# Editing a minibinder against a BrnT family toxin

A site that combines a β-strand edge, hydrophobic side chains and scattered charges poses a mixed chemical problem: a binder must cover the greasy surface while compensating the polar groups that it strips of water. The target here, a bacterial BrnT family toxin, presented such a site to a 93-residue minibinder. All structures and outcomes below were computed, and none was measured in an assay.

Target sequence: MKFTWHEEKRQSNLRKHGLDFAEAPHVFSGGTFTFEDIRFDYGEQRFVTVGLLDDGVVIIVHTETAEETRIISMRRANKHEQGLYFKIQKHLWMNTRK

Starting binder: MNVEITIRVGNDERVLRFEVPPEHADEGLPDRLADYAILAALVEFPELTRGAGPNLRARAEIEIEEDGDDIRITIRLTTPNGDVADIEVLVRN

Structure prediction before any mutation:
């Protein structure tokens, strides 16, 4: 899986949120919740992924193709979103069986 | 702003109510509330995650209607097992 982004968006996101798109692969390597956002025709499929980065929960907006995940934005979850993420992950891990 | 989230799965319903401080009510609020409501549905109805592995993927049909400062968000969340949650977020200023 290849991770890409527009460099101007990476710089803008880093200034605005203090998060570098280059860290996104670490988020996708852990426990995630992803939903496809199908509100209407964006011209491309868009997804929202909630996952872990180092010191907290982050929320990533991205696209996906068979070969590429393109990062659009990345922000920190607030404390309420973070709490929900951990509750969901607890349920998911308890559902897992050998 | 006053937020009410109604989550329905089958015959069961949960209602969540809270306030958003005005300083947090920017242009991104409707999208963040949609994200939050989806997460809340998974917490309130843990059966929606049944059979999923540690990486849950779902599909969200989202409609946002804005009338001045009032916002109505409707969401149909479909999980990998085909379970459905119907979610409505009402925001009043």
């Amino acid at each position: 899986m290849k991770f890409t982004w527009h460099e101007e968006k990476r710089q803008s996101n880093l200034r605005k949120h203090g998060l570098d798109f280059a860290e996104a692969p670490h988020v996708f390597s852990g426990g995630t919740f992803t939903f496809e956002d199908i509100r209407f025709d964006y011209g491309e499929q868009r997804f929202v992924t909630v996952g872990l980065l180092d010191d907290g929960v982050v929320i990533i907006v991205h696209t996906e193709t068979a070969e590429e995940t393109r990062i659009i934005s990345m922000r920190r979850a607030n404390k309420h979103e973070q709490g929900l993420y951990f509750k969901i992950q607890k349920h998911l891990w308890m559902n897992t069986r050998k | 702003m006053n937020v009410e989230i109604t989550i329905r799965v089958g015959n069961d319903e949960r209602v969540l109510r809270f306030e958003v401080p005005p300083e947090h009510a920017d242009e991104g609020l409707p999208d963040r509330l949609a994200d939050y409501a989806i997460l809340a549905a998974l917490v309130e109805f843990p059966e929606l995650t049944r059979g999923a592995g540690p990486n849950l993927r779902a599909r969200a049909e989202i409609e946002i209607e804005e009338d001045g400062d009032d916002i109505r968000i409707t969401i149909r969340l479909t999980t990998p097992n085909g379970d459905v949650a119907d979610i409505e977020v009402l925001v009043r200023n």

Each round tested an edit against the reference, meaning the best design so far.

## Round 1: L90R

Once L90R was introduced, the predicted interaction strengthened, and the variant became the reference. Neither leucine nor arginine at this strand 5 position made lasting contact with the target. Binder Ile62 gained a backbone hydrogen bond with target Ile38, but the contacts offered no direct explanation.

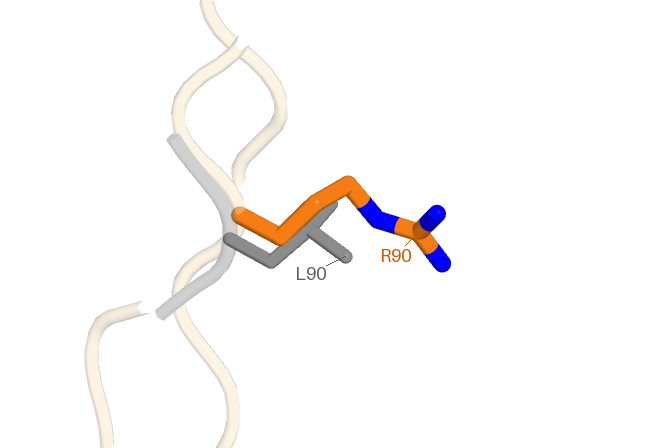
L90R is shown with the old side chain gray and the new one orange; target residues, blue in other close-ups, are too distant to appear. Each close-up shows one of several predicted models, with close polar atoms joined by dashes; the discussion ignores those that don't recur across predictions.

## Round 2: A60V

Relative to the reference, A60V was predicted to bind about the same and was not kept. On strand 3, valine preserved alanine's backbone bonds with target Glu36 and Ile38 and its packing against Phe35. It also reached target Asp37, while two hydrogen bonds elsewhere disappeared.

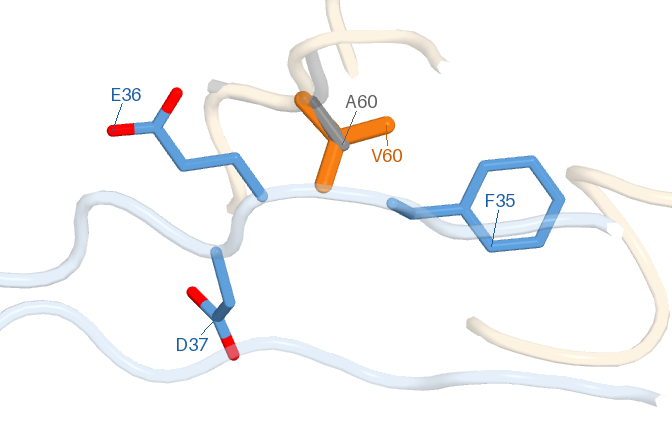
A60V is shown with target Phe35, Glu36 and Asp37.

## Round 3: A52V

Versus the reference, A52V bound about equally well in the model and was set aside. The loop alanine had only grazed target Leu92 and Asn95, whereas valine's backbone hydrogen-bonded to Asn95. Bonds to target His91 appeared nearby, and binder Ile62 lost its bond to target Ile38.

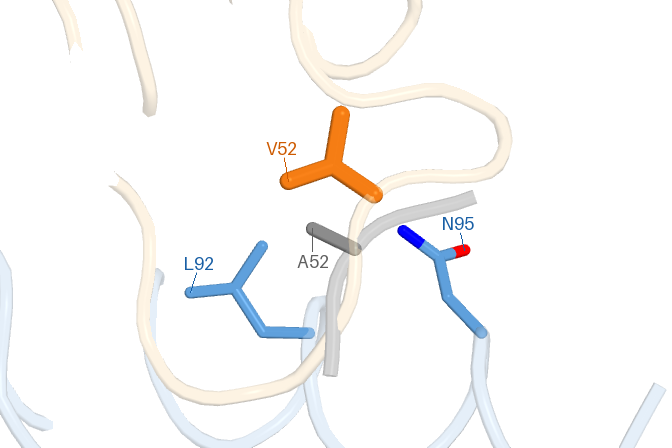
A52V is shown with target Leu92 and Asn95.

## Round 4: T49Q

The binder with T49Q was a weaker predicted hit than the reference and was dropped. Threonine in this loop had rested against target Leu92, its backbone bonding to Asn95. Glutamine gave up both and leaned on target His91, suggesting that the shorter, branched side chain seated the loop better.

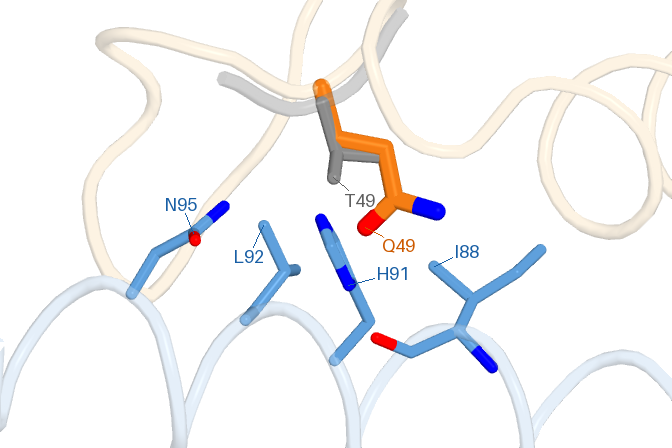
T49Q is shown with target Ile88, His91, Leu92 and Asn95.

## Round 5: A34G

The A34G variant's computed binding paralleled that of the reference, so alanine stayed. Neither residue at this helix 1 position steadily touched the target, which may explain why removing a methyl group mattered little.

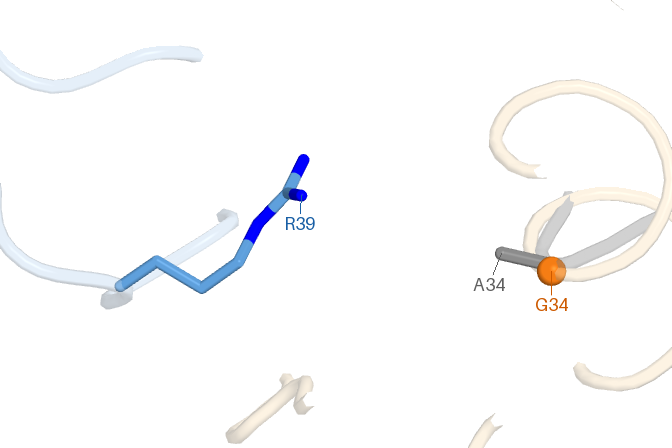
A34G is shown with target Arg39.

## Round 6: P46L

With P46L in place, the predicted interaction weakened sharply, and proline was retained. Leucine kept the loop's contact with target His91, added a backbone bond to it and reached Ile88. However, binder Leu39 and Leu42 lost target Ile88, and binder Val43 lost target Leu84. Replacing the rigid proline probably disturbed the neighbouring helix's hydrophobic packing.

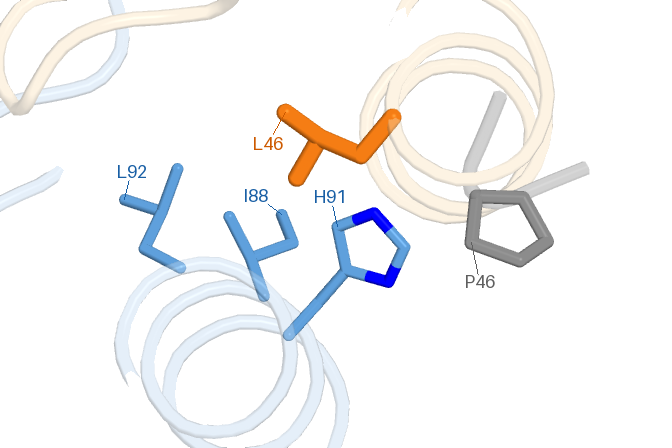
P46L is shown with target Ile88, His91 and Leu92.

## Round 7: Y36R

Relative to the reference, Y36R was predicted to bind better and was carried forward. On helix 1, tyrosine had lain against target His80 and Leu84; arginine kept only His80. Binder Asp35 gained a salt bridge with target Arg75, and both it and binder Leu39 drew close to target Glu81. A positive charge may have suited this acidic neighbourhood, although the new arginine formed no salt bridge with the target.

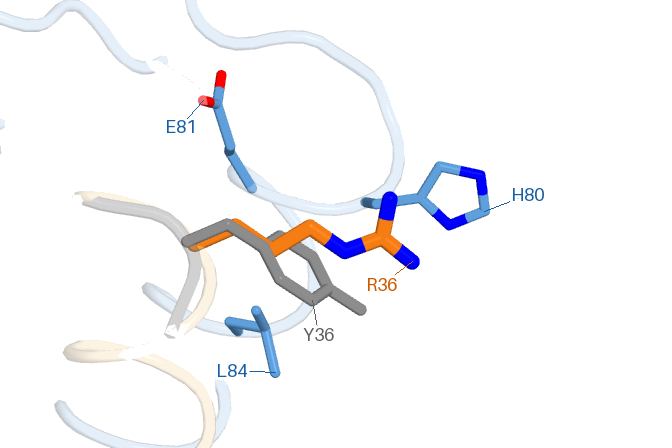
Y36R is shown with target His80, Glu81 and Leu84.

## Round 8: R57N

Versus the new reference, R57N bound worse in the model and was discarded. Arginine on strand 3 had packed against target Thr34 and formed a salt bridge with Glu64. Short, neutral asparagine merely brushed Thr34, so lost reach and charge were the likely causes.

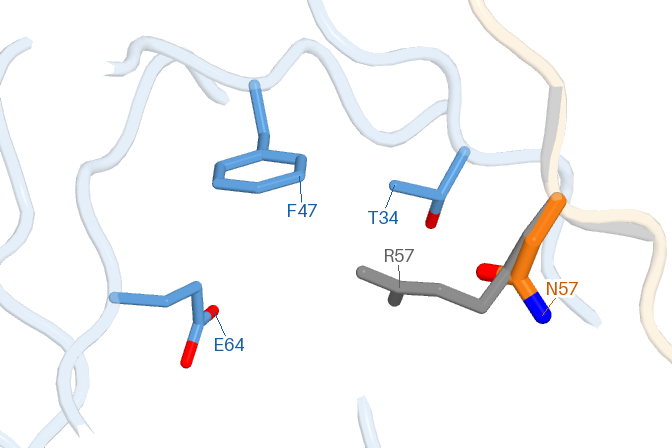
R57N is shown with target Thr34, Phe47 and Glu64.

## Round 9: A58L

The binder with A58L was a weaker predicted hit and was not kept. Backbone pairing with target Thr34 and Glu36 survived, but the side chain shifted from target Phe33 to Phe35, and binder Ile38 also lost Phe33. Leucine was probably too bulky for this strand position.

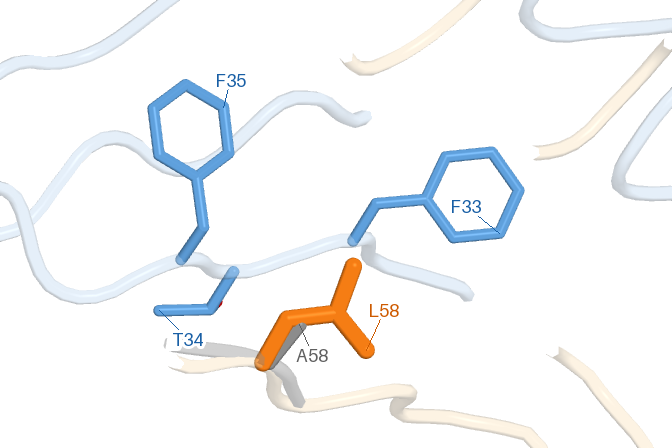
A58L is shown with target Phe33, Thr34 and Phe35.

## Round 10: I62P

The I62P variant's computed binding fell far below that of the reference, and isoleucine stayed. Proline kept the contact with target Arg39 and added Asp37, but two hydrogen bonds from the binder's loop to the target vanished. With its constrained ring and no backbone NH, proline plausibly distorted strand 3.

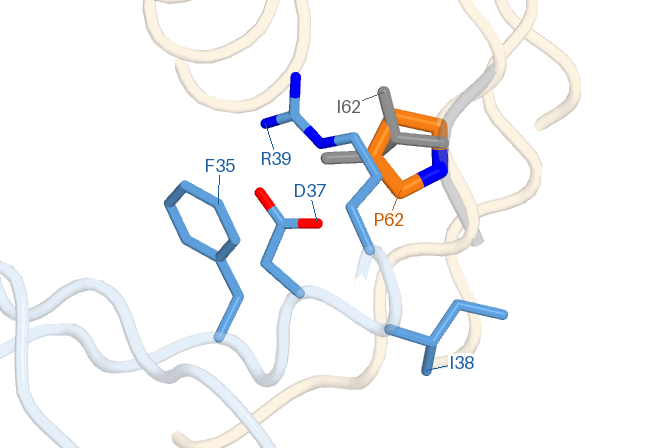
I62P is shown with target Phe35, Asp37, Ile38 and Arg39.

## Round 11: N55Q

Once N55Q was introduced, the predicted interaction persisted largely unaltered, and the reference stood. At the start of strand 3, asparagine had hydrogen-bonded to target Thr32. The longer glutamine instead reached the backbone of target Phe28 and Gly30, apparently an even exchange.

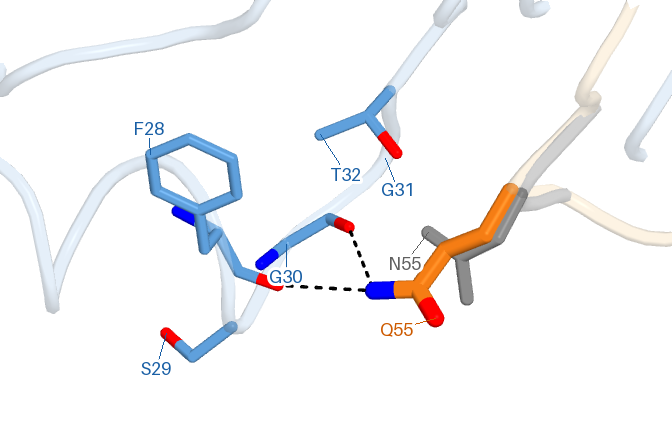
N55Q is shown with target Phe28, Gly30 and Thr32.

## Round 12: D35T

Relative to the reference, D35T was predicted to bind better and was adopted. Aspartate on helix 1 had formed a salt bridge with target Arg75 but also sat near the like charge of Glu81. Neutral threonine only skimmed target Phe35, Val48 and Glu81. Relief from repulsion probably outweighed the lost bridge.

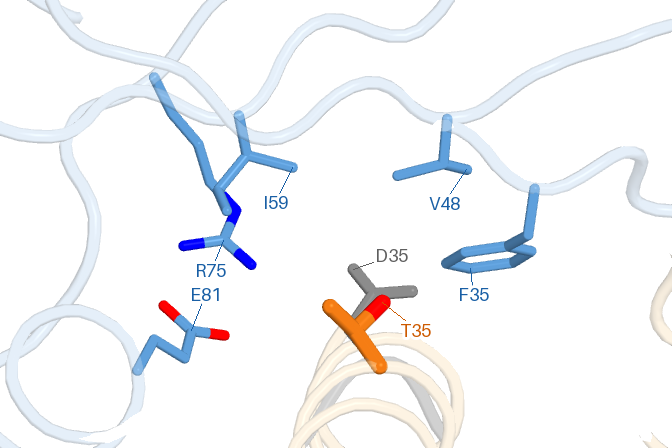
D35T is shown with target Phe35, Val48, Arg75 and Glu81.

## Round 13: A52L

Versus the updated reference, A52L bound about equally well in the model and was left out. Like valine earlier, leucine replaced alanine's glancing contacts with a backbone bond to target Asn95. Extra bulk in this loop position again seemed to offer little.

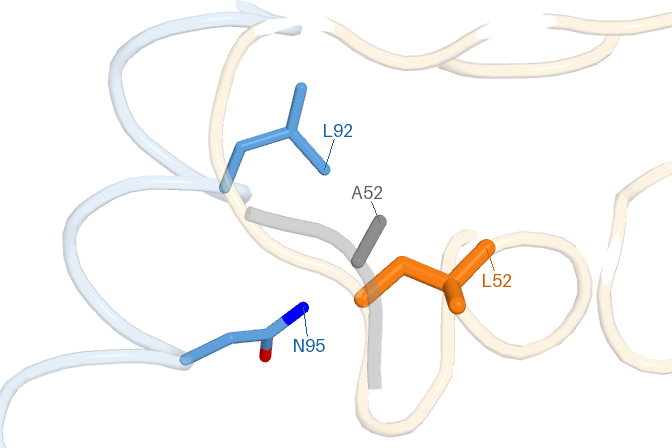
A52L is shown with target Leu92 and Asn95.

## Round 14: R32L

The binder with R32L was a comparable predicted hit and was not adopted. Arginine on helix 1 had packed against target Arg75, whereas leucine lightly touched Arg75, Asn78 and Glu81. The contact between two arginines apparently contributed little.

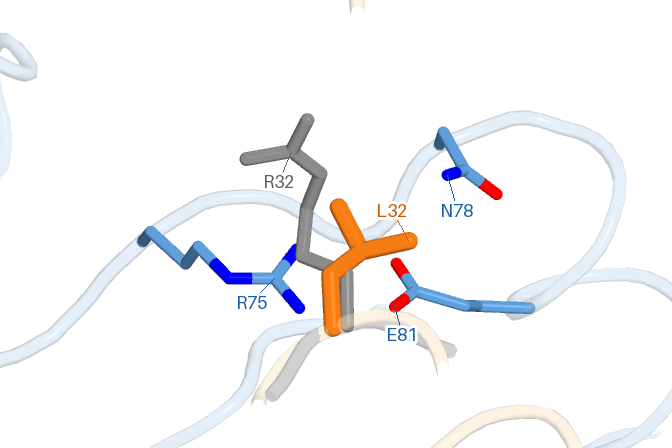
R32L is shown with target Arg75, Asn78 and Glu81.

## Round 15: P54K

The P54K variant's computed binding roughly matched that of the reference, which remained in place. Lysine kept this loop position's backbone pairing with target Thr32 and added a bond to the Ser29 backbone. Binder Thr49 lost target Leu92 and Asn95, possibly cancelling the gain.

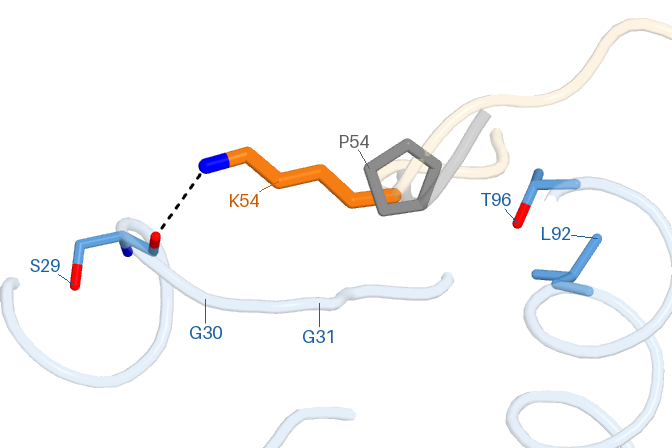
P54K is shown with target Ser29, Gly30, Gly31, Leu92 and Thr96.

## Round 16: R57K

With R57K introduced, the predicted interaction was essentially unchanged, and arginine stayed. Lysine preserved the packing against target Thr34 and the salt bridge with Glu64, and also met Phe47. Set beside R57N, this suggested that either long, positive side chain would serve.

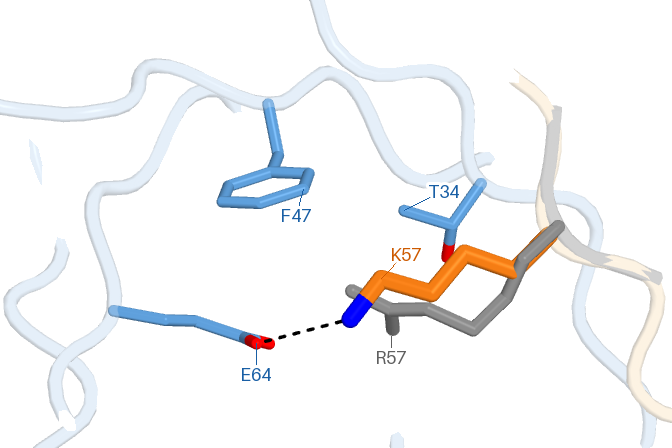
R57K is shown with target Thr34, Phe47 and Glu64.

## Round 17: N55D

Relative to the reference, N55D was expected to bind about the same and was not kept. Aspartate still hydrogen-bonded to target Thr32 and exchanged a bond to the Gly30 backbone for one to the Thr32 backbone. The position seemed to accept several polar arrangements.

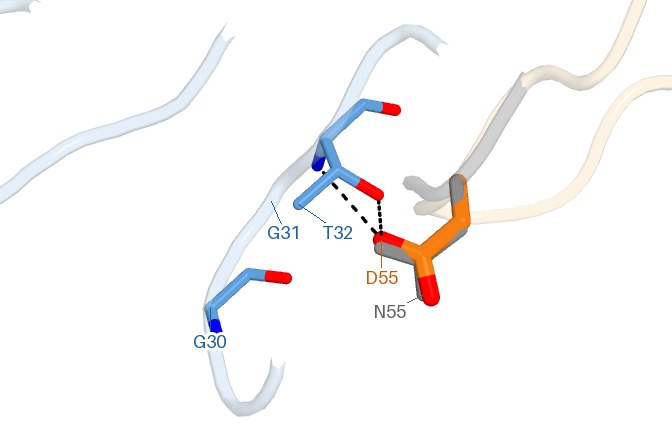
N55D is shown with target Gly30, Gly31 and Thr32.

## Round 18: I64E

Versus the reference, I64E bound about equally well in the model and was set aside. Both residues at this strand 3 position scarcely reached target Arg39, and the added negative charge produced no salt bridge.

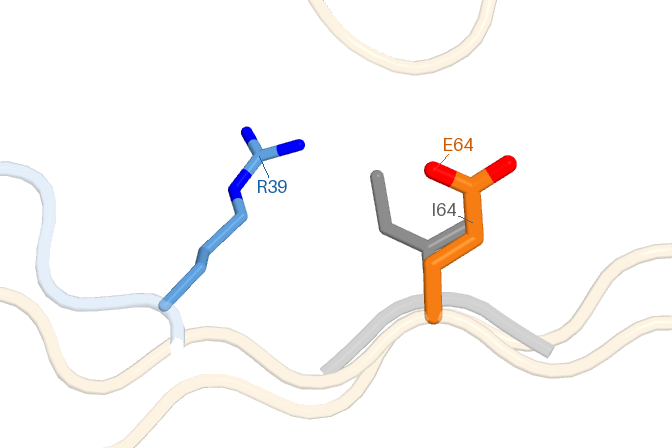
I64E is shown with target Arg39.

## What this target wants from a binder

The best design carried L90R+Y36R+D35T. It was predicted to bind far better than the starting binder, and its interface was modelled with confidence.

Final binder: MNVEITIRVGNDERVLRFEVPPEHADEGLPDRLATRAILAALVEFPELTRGAGPNLRARAEIEIEEDGDDIRITIRLTTPNGDVADIEVRVRN

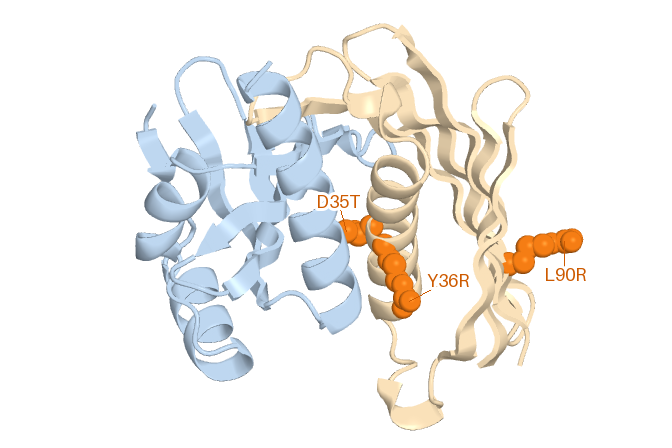
The final complex is shown with the target pale blue, the binder pale orange and side chains changed from the start as orange spheres.

The predictions favored a regular strand 3, with binder Leu56, Ala58 and Ala60 pairing along the target backbone from Thr32 to Ile38. Within that strand, they preferred a small residue at position 58 and a long, positive one at 57, facing target Glu64.

They also favored hydrophobic packing from helix 1, where binder Ile38, Leu39, Leu42 and Val43 together covered target Phe33, Phe35, Leu84 and Ile88. In the following loop, Pro46 and Thr49 met target His91 and Leu92. Near target Glu81, the preferred binder residues were neutral threonine at 35 and arginine at 36. Binder Arg90 helped for reasons that remained unclear.

The models argued against an acid beside target Glu81, bulk at binder position 58, a short neutral residue at 57 and glutamine at 49. Their largest penalties came from leucine replacing binder Pro46 and from proline at strand position 62, even though each of those residues gained a contact of its own.